Student: The target is an FAD synthase middle domain-containing protein from a Chloroflexota bacterium.

Target sequence: MYDYLEKGQVVHSSSFDIMVGESFFAKELEQIQNKFLDVDIGSYPFSRDEKYGATLVIRSTNEKNLGVCENLVKQMISETNHE

Starting binder: MKYKGVRIYAPKDPSVTEEDLTDENYVGMELFNPNASEETIRRIAEEFAEKKGAKKYYVVFLN

A model of the two together, with the target as the first chain:
Amino acid sequence: MYDYLEKGQVVHSSSFDIMVGESFFAKELEQIQNKFLDVDIGSYPFSRDEKYGATLVIRSTNEKNLGVCENLVKQMISETNHE
Amino acid sequence: MKYKGVRIYAPKDPSVTEEDLTDENYVGMELFNPNASEETIRRIAEEFAEKKGAKKYYVVFLN
């Protein structure tokens, strides 16, 4: 990510919360990451209001690929909320 | 295409070594694009650990 700043590029970011532990999504998140050469994804666990989850942070200098990755991550989150 | 993955640990007790890390020390995971340098990866992990108030942190590579 910082390598792009040395070239004067703007880094775009988005974040999403998922309300399950990392074990429920780690494999899927890895598969999403593997689709991109220019996207980084972080997973940061939290405990909030007696619920556990993680904040997923997506970063890229490529706004189009950021958007595609966002949609995949949102789809993953929706699937983990299965009824 | 392979990502570069790390786990970031930030023990509050500075005497804790990498050998002694536990899940309580874990603060997050980063999946970096395959072109990310080790220097960049460590710098980002340091910034995150500092936001959590840690004075000491460890980066453990997944692959």

All structures and effects come from comparing computed models of the interface, and none is measured.

What happens on changing binder tyrosine 3 to phenylalanine and phenylalanine 48 to glutamine?

Tutor: The pair is predicted to boost binding, so this mutant becomes the incumbent, the design that further changes build on. Position 3 loses its hydrogen bond to target Glu30, but its ring still lies against Glu30 and Gln33 and adds Asn34 in the same helix. Binder Gln48 keeps the contact with target Tyr44. Neither change can be credited separately.

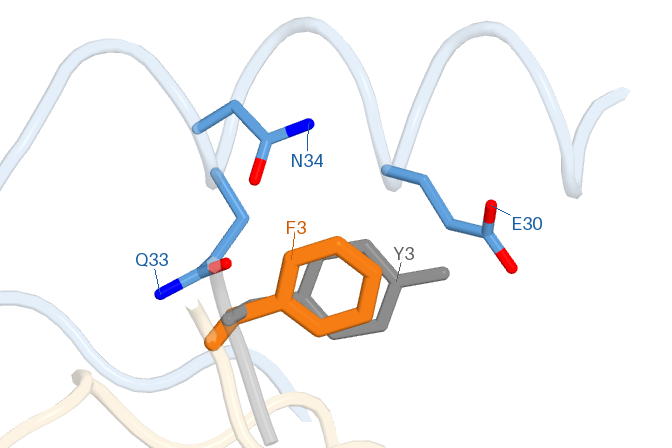
Tyrosine 3 to phenylalanine beside target Glu30, Gln33 and Asn34, with the old side chain gray, the new one orange and target residues blue. Each close-up shows one of several predicted models, with close polar atoms joined by dashes; some don't hold up in repeat predictions, and the text doesn't count them.

Student: What about phenylalanine 3 to leucine with asparagine 33 to glutamine?

Tutor: Predicted binding is about the same, and the incumbent stays. Leu3 loses target Gln33. The new glutamine loses target Leu37 and a side-chain hydrogen bond to Asp40, though its backbone still bonds to Asp40. The lost contacts seem dispensable here.

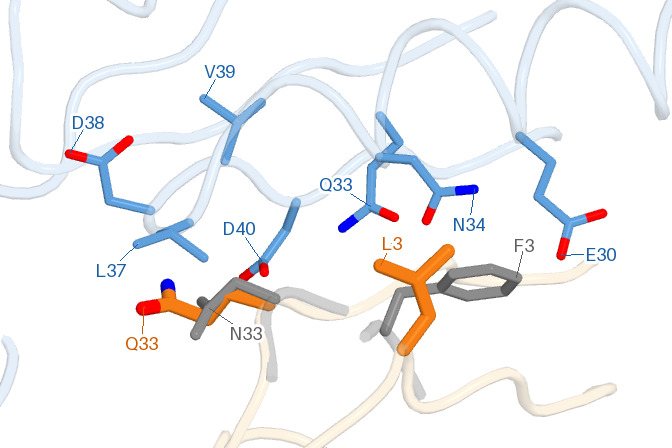
Phenylalanine 3 to leucine and asparagine 33 to glutamine, with target Glu30, Asn34, Leu37 and Asp40.

Student: And isoleucine 8 to glycine, arginine 43 to glutamate and leucine 62 to serine?

Tutor: This mutant is far less likely to bind, by the model, and cannot be placed reliably on the target. In the incumbent, Arg43 forms a salt bridge with target Glu6, which a glutamate might repel. Binder Ile8 and Leu62 contribute little direct contact, but losing their hydrophobic bulk could loosen the binder's fold.

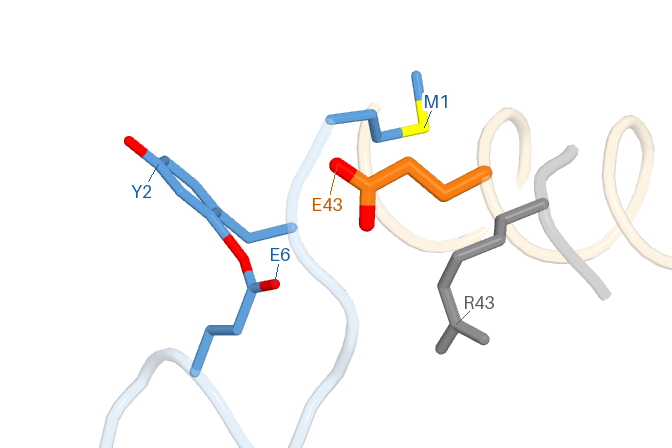
Arginine 43 to glutamate, with target Met1, Tyr2 and Glu6.

Student: How do tyrosine 26 to phenylalanine, glycine 28 to asparagine and methionine 29 to alanine fare?

Tutor: The modelled interaction gets much weaker, with no trustworthy arrangement to inspect. Phenylalanine lacks the hydroxyl that lets binder Tyr26 hydrogen-bond to target Glu22. Asparagine may crowd the spot where Gly28 skims target Ser43, Tyr44 and Pro45, just beside the backbone bond between binder Met29 and Ser43. Any of the changes could contribute.

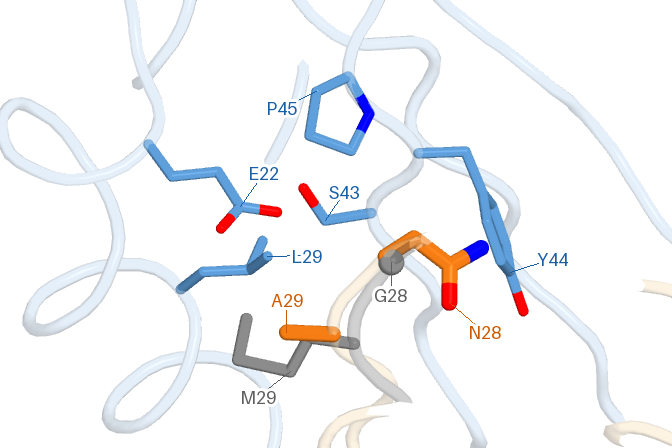
Glycine 28 to asparagine and methionine 29 to alanine, overlaid on the incumbent's pose near target Glu22, Ser43, Tyr44 and Pro45.

Student: What of phenylalanine 3 to isoleucine with methionine 29 to glycine?

Tutor: They are predicted to diminish binding. Ile3 reaches the same target helix residues, and Gly29 keeps the backbone bond to target Ser43, but binder Val27 loses target Tyr44. Glycine's flexibility may unsettle the paired strands, although the isoleucine could also matter.

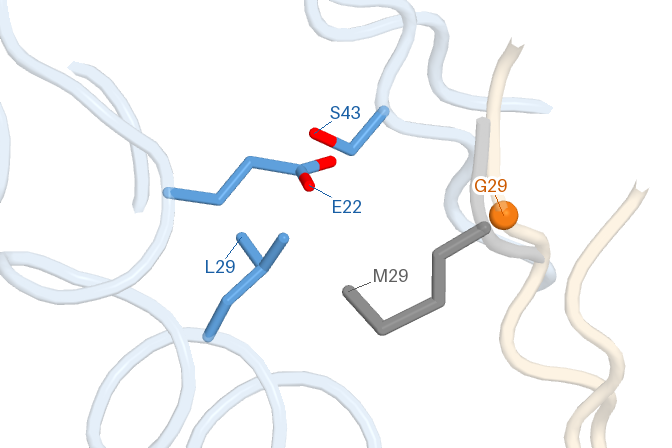
Methionine 29 to glycine, with target Glu22, Leu29 and Ser43.

Student: And glutamate 30 to phenylalanine with phenylalanine 32 to leucine?

Tutor: The modelled interaction holds roughly steady, so neither is kept. Phe30 still rests on target Gly42 and Tyr44, but gives up the hydrogen bond to Tyr44 and the salt bridge to Arg59. Leu32 stays against target Asp40 and adds a backbone hydrogen bond to Gln33. Gains elsewhere, including a salt bridge from binder Arg7 to target Glu22, may offset the losses.

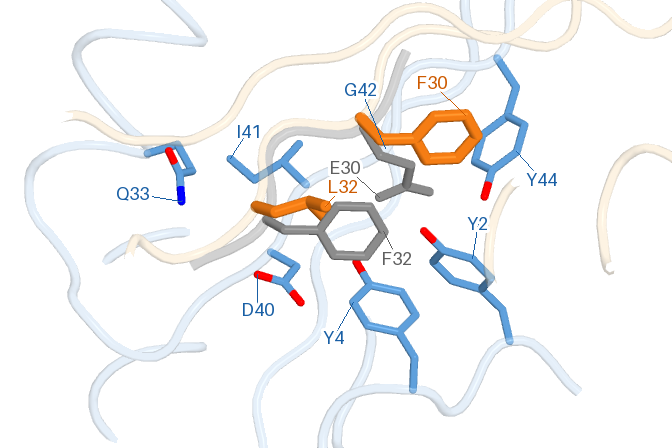
Glutamate 30 to phenylalanine and phenylalanine 32 to leucine, with target Gln33, Asp40, Gly42 and Tyr44.

Student: What does glutamate 30 to glycine do alone?

Tutor: It makes the design more likely to bind, by the model, and is carried forward. Gly30 only grazes target Ile41 and Gly42, and the bonds to Tyr44 and Arg59 disappear. Binder Met29 settles against target Ser43, while Val27 loses target Tyr44. These contacts do not readily explain the gain.

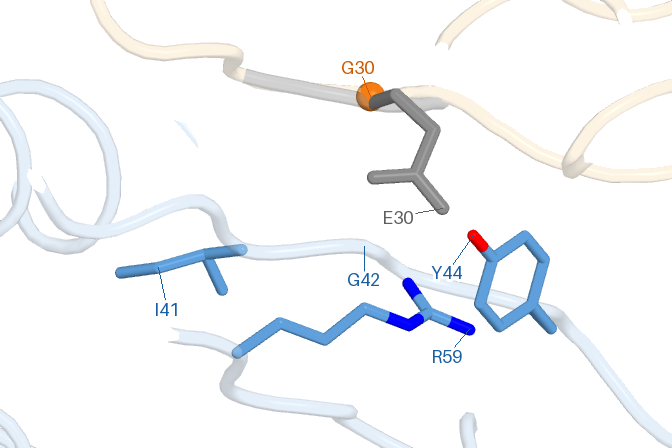
Glutamate 30 to glycine, with target Ile41, Gly42, Tyr44 and Arg59.

Student: How about isoleucine 44 to leucine and lysine 51 to asparagine?

Tutor: Predicted binding falls sharply, and the binder's placement becomes uncertain. In the incumbent's helix, Ile44 leans on target Arg59 and Lys51 brushes target Met1. Asparagine suits helices less well than lysine, but such modest contacts leave the size of the drop unexplained.

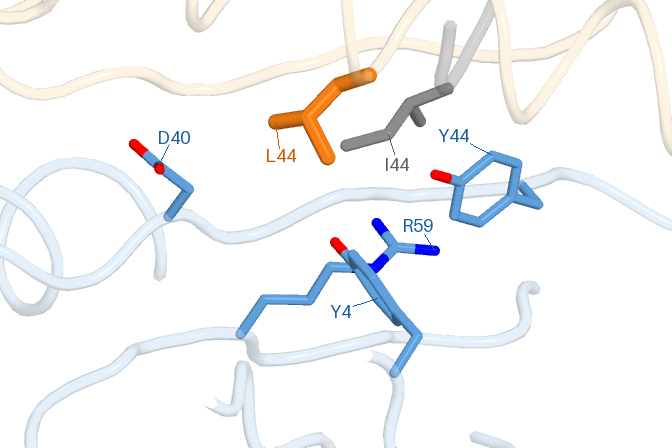
Isoleucine 44 to leucine, with target Tyr4, Asp40, Tyr44 and Arg59.

Student: And lysine 2 to arginine?

Tutor: The mutant is about as likely to bind, by the model, so lysine stays. Where Lys2 hardly reaches target Asn34, arginine hydrogen-bonds to its backbone and lies against both Asn34 and Leu37. Extra contacts need not improve a design.

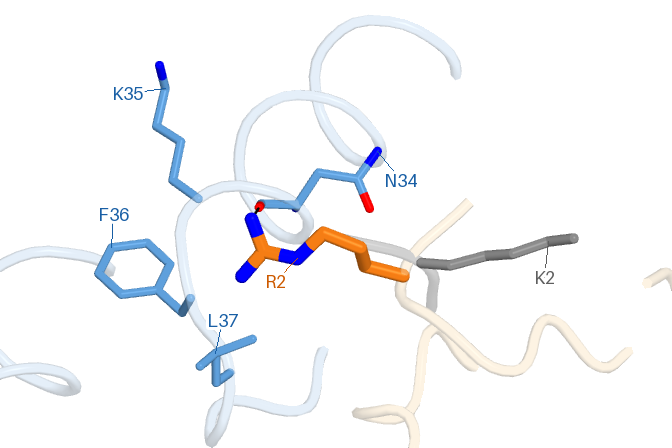
Lysine 2 to arginine, with target Asn34, Lys35, Phe36 and Leu37.

Student: What follows from glycine 5 to aspartate, glycine 30 to glutamate and valine 60 to isoleucine?

Tutor: The modelled interaction gets stronger, and all three enter the incumbent. Binder Glu30 recovers its bonds to target Tyr44 and Arg59, while binder Phe3, Val27 and Met29 pick up target Gln33, Tyr44 and Glu22, respectively. Yet Asp5 sits near the like charge of target Glu30, and Ile60 makes no lasting target contact. Since removing the glutamate also helps in the earlier setting, the other changes may matter, perhaps through the binder's fold.

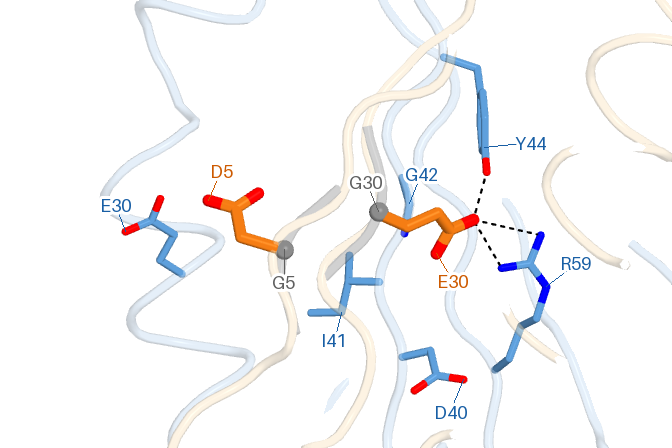
Glycine 30 to glutamate and glycine 5 to aspartate, with target Glu30, Gly42, Tyr44 and Arg59.

Student: And asparagine 33 to arginine with threonine 40 to asparagine?

Tutor: Together they are predicted to boost binding, giving a new incumbent. Arg33 keeps the backbone bond to target Asp40 and replaces the side-chain hydrogen bond with a salt bridge, staying against Asp38 but leaving Leu37. Binder Asn40 loses threonine's hydrogen bond to target Glu6. A positive charge plausibly suits this acidic patch, though the pair does not isolate it.

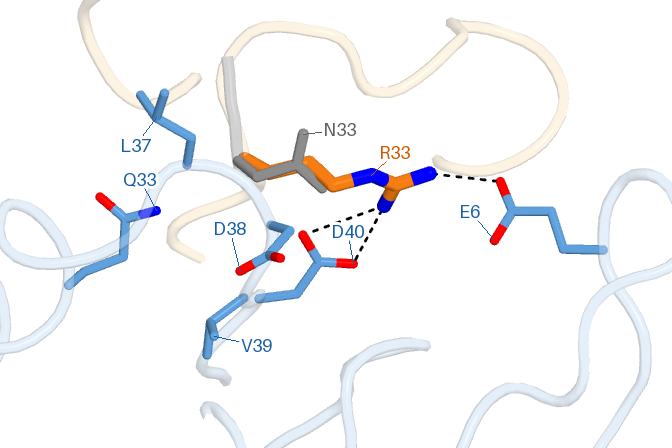
Asparagine 33 to arginine, with target Leu37, Asp38 and Asp40.

Student: What about methionine 29 to serine with arginine 33 to tyrosine?

Tutor: By the model, binding becomes far less likely, and no dependable complex emerges. Serine is probably too short to reproduce methionine's contacts with target Glu22 and Ser43, and tyrosine cannot form the salt bridge with target Asp40.

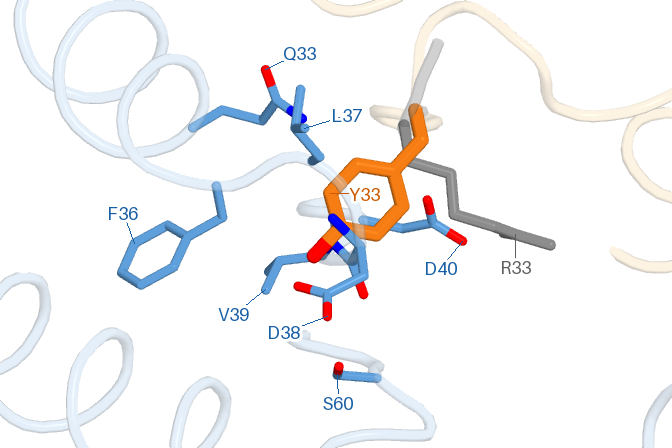
Arginine 33 to tyrosine, overlaid on the incumbent's pose near target Leu37, Asp38, Val39 and Asp40.

Student: And arginine 33 to tyrosine by itself?

Tutor: The modelled interaction gets much weaker, so this change suffices for a large loss. Tyrosine spreads along target Leu37 through Asp40 and hydrogen-bonds to Glu6, but both the salt bridge and the backbone bond to Asp40 vanish. Binder Pro34 also loses target Leu37. Broader contact apparently cannot replace the polar bonds to Asp40.

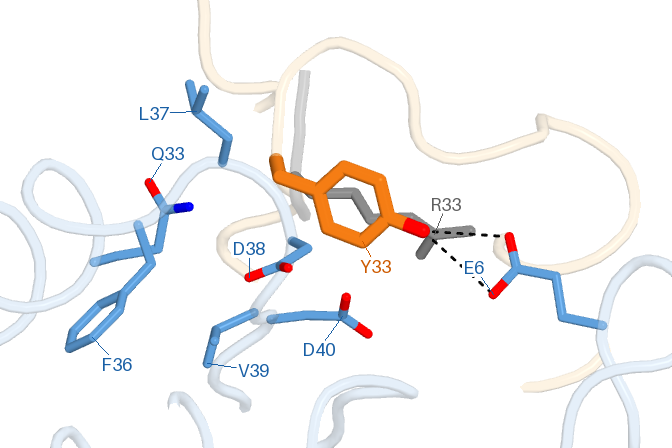
Arginine 33 to tyrosine, with target Glu6, Leu37, Asp38, Val39 and Asp40.

Student: How does methionine 29 to phenylalanine fare?

Tutor: It leaves predicted binding essentially unchanged, and methionine stays. Phe29 preserves the contacts with target Glu22 and Ser43, including the backbone bond, and also reaches target Ala26 and Leu29. There seems to be room for a ring, but little reward.

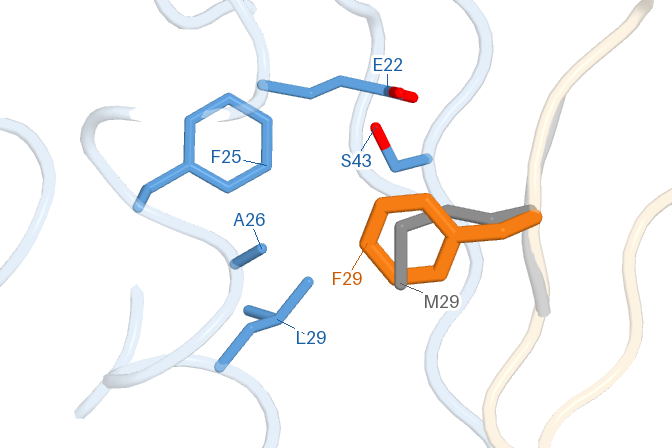
Methionine 29 to phenylalanine, with target Glu22, Ala26, Leu29 and Ser43.

Student: What of glutamate 30 to arginine with arginine 33 to asparagine?

Tutor: They are predicted to diminish binding greatly, leaving the binder's position unresolved. Both residues lose the charge behind their salt bridges, to target Arg59 and Asp40 respectively. Earlier designs tolerate Asn33, and glycine or phenylalanine at position 30, so repulsion between binder Arg30 and target Arg59 is a reasonable but unproven cause.

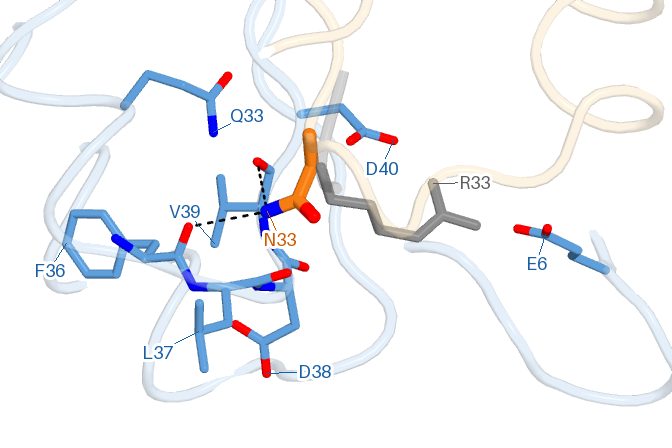
Arginine 33 to asparagine, with target Leu37, Asp38 and Asp40.

Student: And methionine 29 to asparagine, proline 34 to valine and asparagine 35 to isoleucine?

Tutor: This mutant is much less likely to bind, by the model, and its contacts cannot be read with confidence. A short polar residue may poorly replace Met29 against target Glu22 and Ser43. Binder Pro34 rests on target Leu37, which Asn35 only skims, and replacing them could reshape the loop that carries Arg33.

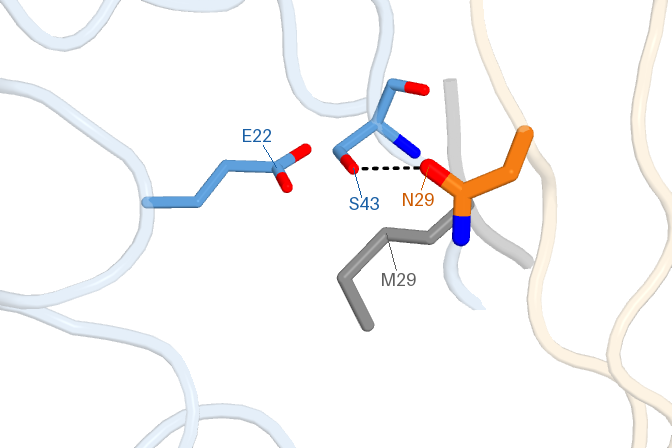
Methionine 29 to asparagine, with target Glu22 and Ser43.

Student: Which design comes out best overall?

Tutor: The incumbent carrying Phe3, Asp5, Arg33, Asn40, Gln48 and Ile60 is far more likely to bind than the starting binder, by the model, and its interface is confidently predicted.

Final binder: MKFKDVRIYAPKDPSVTEEDLTDENYVGMELFRPNASEENIRRIAEEQAEKKGAKKYYVIFLN

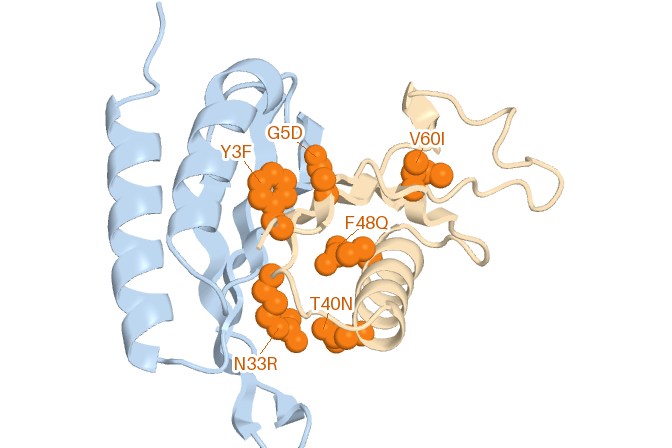
The final complex, with the target pale blue, the binder pale orange and side chains that differ from the start as orange spheres.

Student: So what does this target want from a binder?

Tutor: The predictions favor a strand that pairs with the target's own, through backbone bonds from binder Met29 and Leu31 to target Ser43 and Ile41. Position 29 appears to suit a large hydrophobic side chain, methionine or phenylalanine. Position 33 should keep its backbone bond to target Asp40, as asparagine, glutamine and arginine do, with arginine adding a salt bridge.

Around that strand, the favored design sets a hydrophobic Phe3 against the target helix, Tyr26 against target Glu22, Pro34 against target Leu37 and Ile44 against target Arg59. Binder position 30 accepts glutamate, glycine or phenylalanine, depending on context.

The clearest thing to avoid is tyrosine at 33. Less certainly, because they come with other changes, the predictions also disfavor small or polar residues at 29 and charge reversals at 30 and 43.